Designing an antibody Fv against a GIY-YIG nuclease superfamily protein

Target, a GIY-YIG nuclease superfamily protein from Fluoribacter gormanii: MDCVLSKPALDTRGSDSAQEDKTTDSPTEQEIYMHKESYIYLLANKHNNVLYTGVTNDLIRRVYEHKNKLVAGFTKKYNVDRLVYYEACRCIIVAIEREKQIKGWSRKKKHDLINALNPEWNDLYQSIL

Starting Fv, with VH and VL each numbered sequentially: VH: QITLKESGPTLVKPTQTLTLTCTFSGFSLSLQLNRDSWIRQPPGKALEWLASIVQLDSKSYNPSLKSRLTVTKDTSKNQVVLTMTNMDPVDTATYYCARLIPGGKYYWGQGTLVTVSS VL: DIQMTQSPSSLSTSVGDRVTITCRASQDITSIFAWYQQKPGKAPKLLIYDISTLASGVASRFSGSGSGTDFTFTISSLQPEDVATYFCQQLQNGRWTFGQGTKLEIK

The two are predicted to dock like this:
């Protein structure tokens, strides 16, 4: 199990999927809970020379918010709204750690990550709808 | 856990066209960016990459074989298809499909031996 | 195209010995780099991805390191079940390249 709810800080924010839906599952000896999927994602501007790295538990909604300037900050200021890369994670804790790792990378390493799975730098938004 | 299975003929005559299908099953995440590839291995020799296709039908081919290869993807069937024209006995190999997911992790099929002989 | 030069081509050593296999790229690798184990008649098995990350279920005696053009794969204490051929692999600029392999045997 990659996502254990004993990780710091985010456990207390109340996005508690552990209580969300236990309609049919048998309990286990451990309190293993279904974790909502989470995503890290990269946005680019129209010229592919400005990148933003983010994390969310709802990729479609979050990219929609960026595209419609509903998120204050960097992406609104620099018109960064093309979804060029994403990774699914089992939980938000894993996604946050991955986001921190990617944010520390060189521009070349981020470009190489994108080029491996989206070599044409297409806006992937329509493909996830 | 993703499972890949190669299918197609095991014996092909010289000059014929080989068509191989990779079928994907077993799904653990709702959205996943993928790169799907075909690789072959002649008996006793190194692995040789043939072709790749990414999620928006962007394709790449081994330059030495490009004129003989076509890769296509059918997302509704969870299948990736390789076509290789003008087969020759030197093309006798085990053919694998593989899927790259984000983070650099690969899943491989078990492979299928294709023999090219008269 | 990026060429991968793997050495040695074969290696015979004793159980418990430390094994080191190297892979040299013709250009800097900043994208995908992995090590595989392959036993006769079987598909390649991923051991290490992203240079140094162990794949799920892989024993801790396996390790990888390196950057730029030089990459190293190590078995800290060889076990009988480690008899296999080992390959490095890269994916950069849309192309896969594999090392020629190192055949590992027990004396």
């Amino acid at each position: 199990m990659d996502c254990v709810l004993s990780k710091p800080a985010l456990d207390t924010r109340g996005s508690d999927s552990a209580q969300e839906d236990k309609t049919t599952d048998s309990p286990t000896e451990q309190e293993i809970y279904m974790h909502k999927e989470s995503y890290i994602y990269l946005l680019a501007n129209k010229h592919n020379n400005v990148l933003y790295t983010g994390v969310t538990n709802d990729l479609i909604r979050r990219v929609y918010e960026h595209k419609n300037k509903l998120v204050a900050g960097f992406t609104k200021k620099y018109n960064v709204d093309r979804l060029v890369y994403y990774e699914a994670c089992r939980c938000i804790i894993v996604a946050i750690e991955r986001e921190k790792q990617i944010k520390g990378w060189s521009r070349k390493k981020k470009h190489d990550l994108i080029n491996a799975l989206n070599p044409e730098w297409n806006d992937l938004y329509q493909s996830i709808l | 856990q993703i499972t890949l299975k190669e299918s197609g003929p095991t014996l092909v005559k010289p000059t014929q066209t080989l068509t191989l299908t990779c079928t994907f099953s077993g799904f653990s995440l709702s959205l996943q960016l993928n790169r799907d590839s075909w690789i072959r291995q002649p008996p006793g020799k190194a692995l040789e990459w043939l072709a790749s296709i990414v999620q928006l039908d962007s394709k790449s081919y081994n330059p030495s074989l490009k004129s003989r290869l076509t890769v296509t993807k059918d997302t509704s069937k969870n299948q990736v298809v390789l076509t290789m024209t003008n087969m020759d006995p030197v093309d006798t190999a085990t053919y694998y499909c593989a899927r790259l997911i984000p983070g650099g992790k690969y899943y491989w099929g078990q492979g299928t031996l294709v023999t090219v002989s008269s | 195209d990026i060429q991968m030069t793997q050495s040695p081509s074969s290696l015979s050593t004793s159980v418990g010995d430390r094994v080191t296999i190297t892979c040299r790229a013709s250009q800097d690798i900043t994208s995908i780099f992995a090590w595989y184990q392959q036993k006769p008649g079987k598909a390649p098995k991923l051991l290490i991805y992203d240079i140094s990350t162990l794949a799920s279920g892989v024993a801790s005696r396996f390790s990888g390191s390196g950057s730029g053009t030089d990459f190293t794969f190590t078995i800290s204490s060889l076990q009988p079940e480690d008899v296999a051929t080992y390959f490095c692999q890269q994916l950069q600029n849309g192309r896969w390249t594999f090392g020629q392999g190192t055949k590992l045997e027990i004396k």

All structures and effects on binding described here are computed predictions, not measurements.

1. Q: What do VH L29V/L33I/S58I and VL S31N, spread over CDR-H1, H2 and L1, do to the starting design?

A: They are predicted to impair binding and are dropped. The shorter VH V29 loses target E37 and A88, VH I33 loses target Y85 and L124, and the VH S30 backbone no longer hydrogen-bonds to target E37. VH I58 trades a hydrogen bond to target E120 for contact with target N122. VL N31 gains a bond to target D112, apparently too little to offset a loosened CDR-H1.

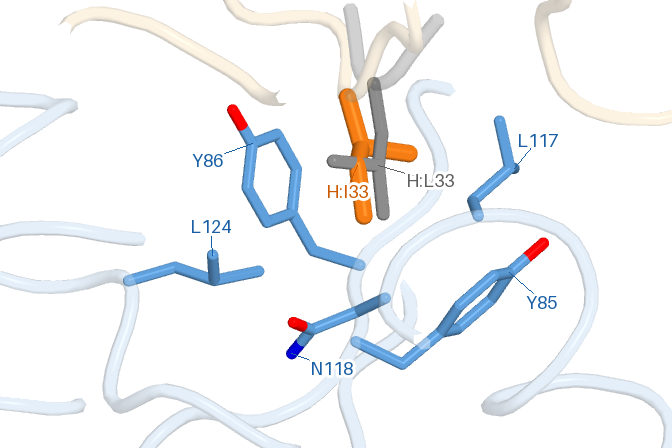
VH L33I near target Y85, Y86, L117 and L124, with the old side chain gray, the new one orange and target residues blue. Each close-up shows one of several predicted models, with close polar atoms joined by dashes; some don't hold up in repeat predictions, and the text doesn't count them.

2. Q: How does VH L29F/L31I/V54T/L56I, in CDR-H1 and H2, fare?

A: Computed binding goes up, making this mutant the current lead. The larger ring of VH F29 keeps target E37 and A88 and also reaches C89 and R90. VH I31 exchanges target L59 for I60 and Y86. VH I56 settles against target N122 and L124, where leucine had no lasting contact, while VH 54 remains peripheral. Broader packing probably explains the gain, though no substitution is isolated.

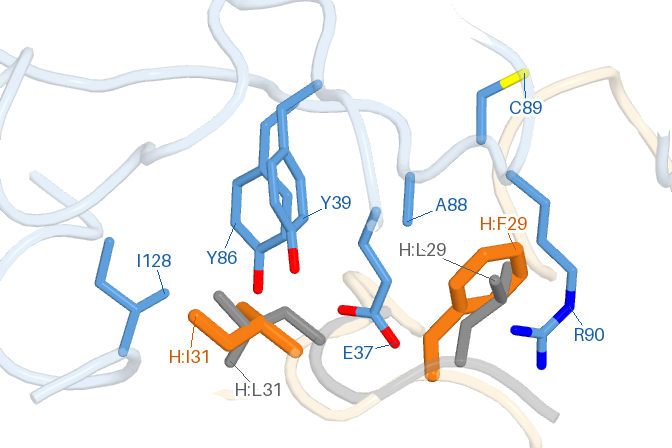
VH L29F/L31I with target E37, Y39, Y86, A88, C89, R90 and I128.

3. Q: What follows from VH F29L/I31L/N34Y in CDR-H1 with VL S31T in CDR-L1?

A: Predicted binding is about the same, so the current lead stays. VH L29 gives up target C89 and R90, and VH L31 shifts from target I60 back to L59. VH Y34 only grazes target L117, as asparagine did, and VL T31 eases away from target D112. The contacts do not explain why these losses cost so little.

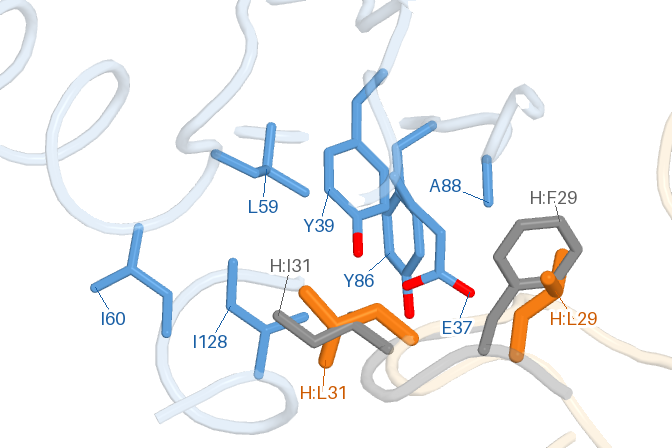
VH F29L/I31L with target E37, Y39, L59, I60 and A88.

4. Q: And if VH I31L is paired with VL T30S in CDR-L1?

A: The pair comes out ahead in the prediction and joins the current lead. VH L31 again swaps target I60 for L59. VL S30 loses threonine's contact with target K108 and its hydrogen bond to target D112, but rests against that aspartate, which gains hydrogen bonds from VL S31 and packing from VL I32. Removing a methyl group may let CDR-L1 seat more closely, although VH I31L could also contribute.

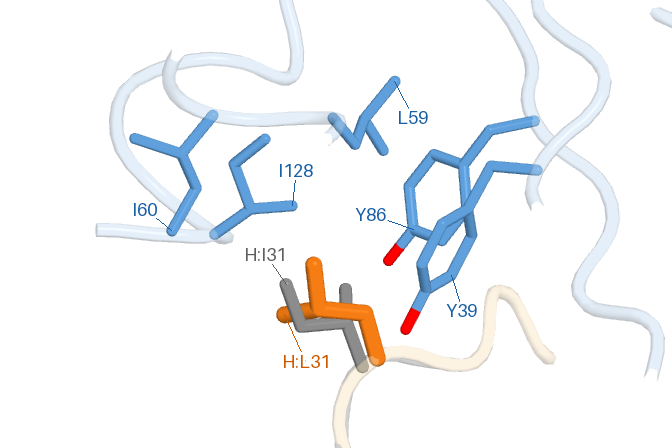
VH I31L among target Y39, L59, I60, Y86 and I128.

5. Q: What is the effect of VH S30R/L33I/N34D/P102L, in CDR-H1 and H3?

A: It is expected to hurt binding severely and is discarded. VH R30 loses all of serine's hydrogen bonds to target E37 and Y39, and VH I33 again loses target L124. VH P102 sat against target Y85, E87 and L117, whereas leucine makes only glancing contacts. VH D34 stays marginal. Several anchors appear to fail together, and even CDR-L1 loosens around target D112.

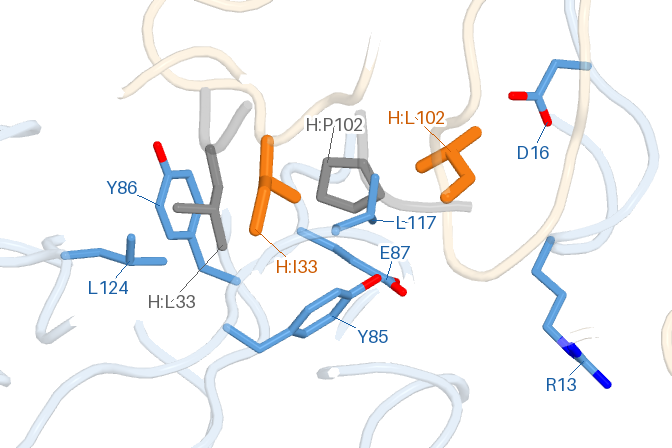
VH L33I/P102L with target Y85, Y86, E87, L117 and L124.

6. Q: How about VH F29W/S30H/N34T in CDR-H1 with VL I32V in CDR-L1?

A: The mutant is computed to be roughly neutral and is not kept. VH W29 covers the same target residues as phenylalanine, so its larger ring seems to add nothing. VH H30 loses the side-chain hydrogen bonds to target E37 and Y39 but retains the backbone bond to E37. VH T34 still just skims target L117, and the shorter VL V32 retreats from target D112 and A116.

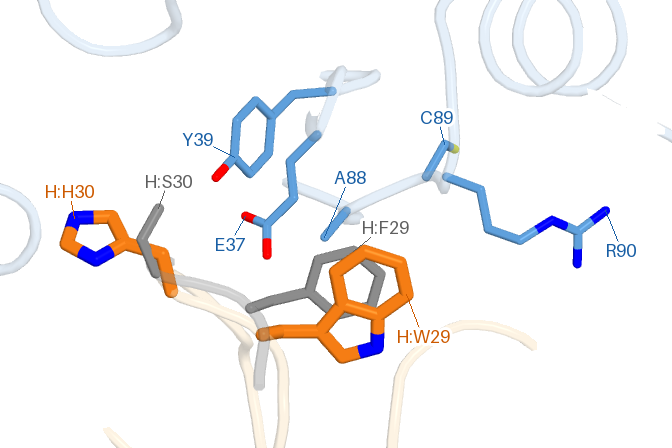
VH F29W/S30H with target E37, Y39, A88, C89 and R90.

7. Q: Where do VH N34F/R35M/S58Y and VL I32H, in CDR-H1, H2 and L1, leave the design?

A: About level in the prediction, so the current lead stands. VH M35 cannot replace arginine's hydrogen bond to the target A116 backbone, and VH Y58 trades a bond to target E120 for packing against target P119 and E120. VL H32 adds contact with target L113 and a bond to the target D112 backbone, while VH F34 hardly engages. Gains and losses plausibly cancel.

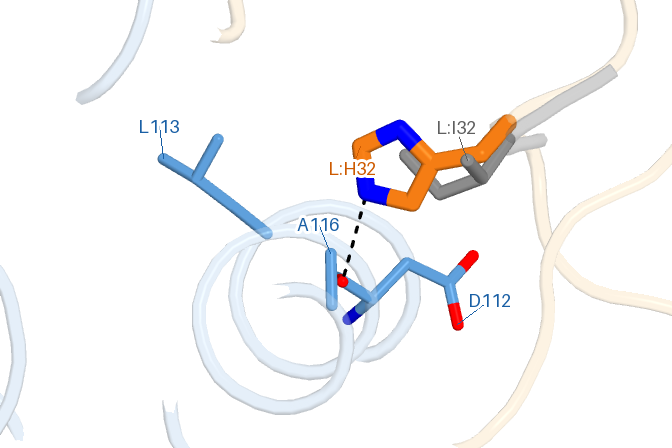
VL I32H beside target D112, L113 and A116.

8. Q: What happens with VH Q55E/S58I/I101T, in CDR-H2 and H3, plus VL I29V in CDR-L1?

A: Computed binding hardly moves, and nothing is carried forward. VH E55 loses the hydrogen bond to target Y86, and VH I58 leans on target E120 instead of bonding to it. VH 101 and VL 29 only brush the target, before and after. These CDR-H2 hydrogen bonds therefore look dispensable.

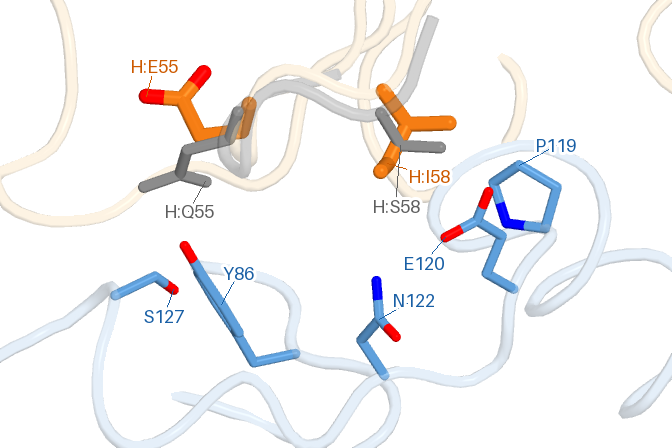
VH Q55E/S58I with target Y86, P119, E120, N122 and S127.

9. Q: What do VH S30K/I56H/G103H, one in each VH loop, and VL S31Y do?

A: They are predicted to leave binding much as it is and are set aside. VH K30 keeps only the backbone bond to target E37. VH H56 adds a hydrogen bond to target N118, and VH H103 reaches target R98. VL Y31 trades a side-chain bond to target D112 for packing against target K109 and D112. The new contacts may simply repay the lost serine bonds.

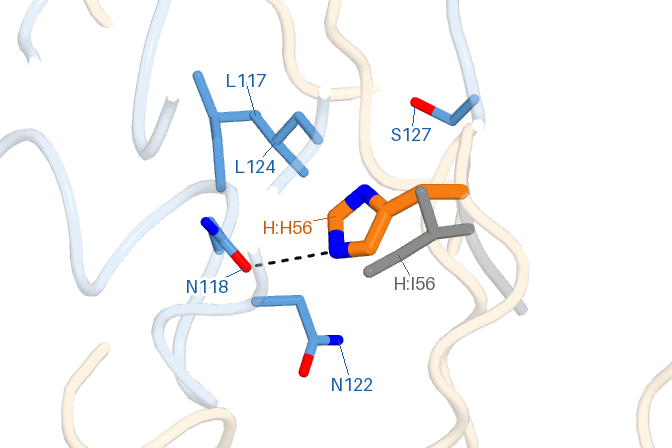
VH I56H near target N118, N122, L124 and S127.

10. Q: How do VH N34Y/G103T/G104L and VL G94N, which replace glycines in CDR-H3 and L3 alongside a CDR-H1 substitution, perform?

A: They are predicted to improve binding, and the mutant becomes the current lead. VH L104 meets target L113 and VL N94 meets target P119, where neither glycine held a contact. VH Y34 and T103 touch only lightly. Elsewhere, the VH P102 backbone bonds to target Y85 and VL D50 forms a salt bridge with target K109. Covering more nonpolar surface probably helps, as may stiffer loops, but the credit cannot be divided.

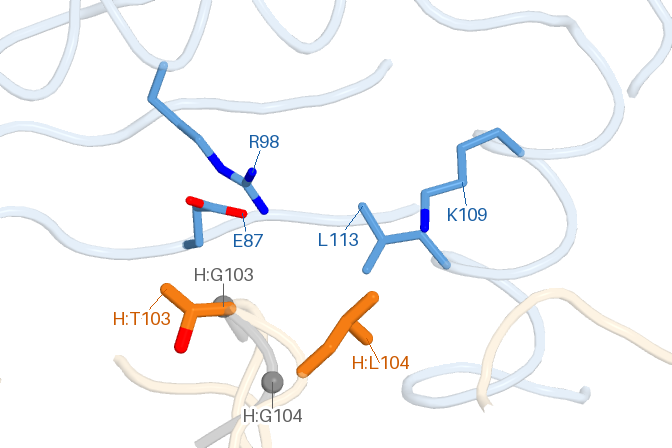
VH G103T/G104L with target E87, R98, K109 and L113.

11. Q: What comes of putting phenylalanine in both CDR3 loops, with VH P102F and VL N94F?

A: Computed binding goes down, so neither is kept. VH F102 touches target E87 and A88 but loses Y85 and L117, while VL F94 still lies against target P119. The contacts point to VH 102 as the likelier cause: proline's compact, rigid ring may fit where neither leucine nor phenylalanine does.

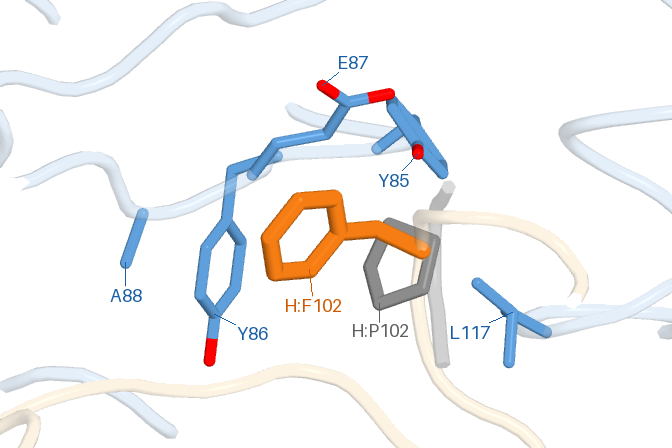
VH P102F near target Y85, E87, A88 and L117.

12. Q: What do VH F29L and VL S31T do as a pair?

A: The prediction shows little difference, and the current lead remains. VH L29 loses target C89 but holds E37, A88 and R90. VL T31, which keeps a hydroxyl, preserves the hydrogen bonds to target K109 and D112. The VH P102 backbone bond to target Y85 disappears, suggesting that proline's packing matters more than this bond.

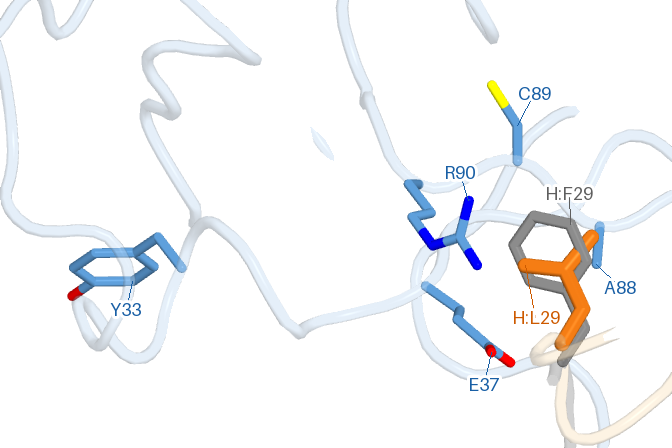
VH F29L with target E37, A88, C89 and R90.

13. Q: What about smaller side chains, with VH F29L/Y34S/I56G and VL N94G?

A: This mutant comes out behind in the prediction and is dropped. VH G56 gives up packing against target N118 and L124, VL G94 loses target P119, and VH L29 loses target C89 and R90. VH S34 stays at the fringe. Since VH F29L is tolerated in other mutants, the glycines are the likelier cause.

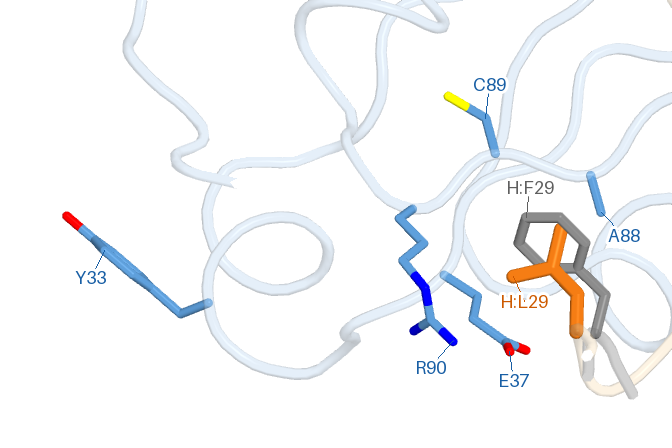
VH F29L beside target Y33, E37, A88, C89 and R90.

14. Q: How does VL I32V/I51V, in CDR-L1 and L2, compare?

A: It is expected neither to help nor to hurt, and is not adopted. VL V32 draws back from target D112 and A116, while VL 51 has no stable target contact with either side chain. The extra reach of VL I32 seems to matter little.

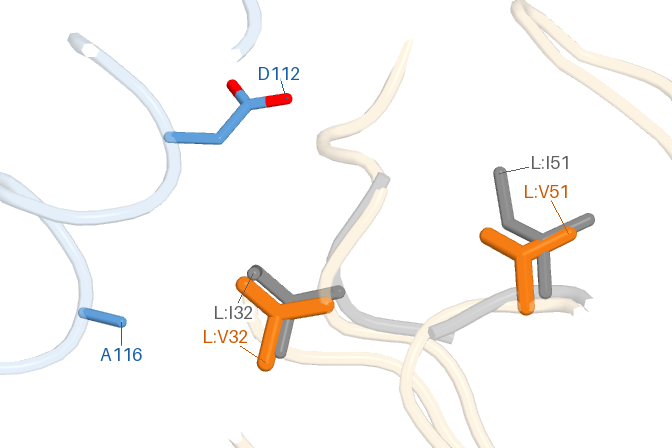
VL I32V/I51V with target D112 and A116.

The best design overall is mutant 10, which carries VH L29F/N34Y/V54T/L56I/G103T/G104L and VL T30S/G94N. It comes out far ahead of the start in the prediction, and its interface is modelled with confidence.

Its sequence: VH: QITLKESGPTLVKPTQTLTLTCTFSGFSFSLQLYRDSWIRQPPGKALEWLASITQIDSKSYNPSLKSRLTVTKDTSKNQVVLTMTNMDPVDTATYYCARLIPTLKYYWGQGTLVTVSS VL: DIQMTQSPSSLSTSVGDRVTITCRASQDISSIFAWYQQKPGKAPKLLIYDISTLASGVASRFSGSGSGTDFTFTISSLQPEDVATYFCQQLQNNRWTFGQGTKLEIK

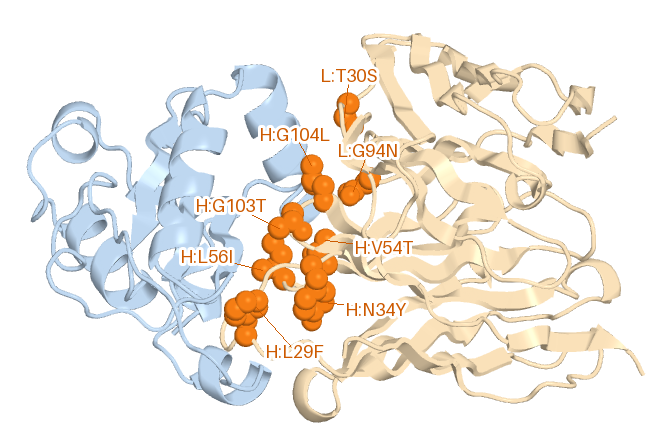
The final complex, with the target pale blue, the binder pale orange and side chains that differ from the start as orange spheres.

Against this target, the predictions favor broad hydrophobic packing by VH. That means leucine at VH 33 against target Y85, Y86, L117 and L124, proline at VH 102 against target Y85, E87 and L117, and leucine or isoleucine at VH 31 by target Y39 and I128. VH 29 accepts phenylalanine, tryptophan or leucine over target E37 and A88. VH I56, VH L104 and VL N94 extend the footprint to target L124, L113 and P119, respectively, though each arrives with other substitutions.

Among polar contacts, the predictions favor keeping the VH 30 backbone bond to target E37, with small hydroxyl side chains at VL 30 and 31 near target D112 and VL D50 opposite target K109. VH 34, VH 58 and VL 32 tolerate variety. The substitutions to avoid, all judged from combined mutants, are valine at VH 29, arginine at VH 30, isoleucine at VH 33, bulky replacements for VH P102, and glycine at VH 56 or VL 94.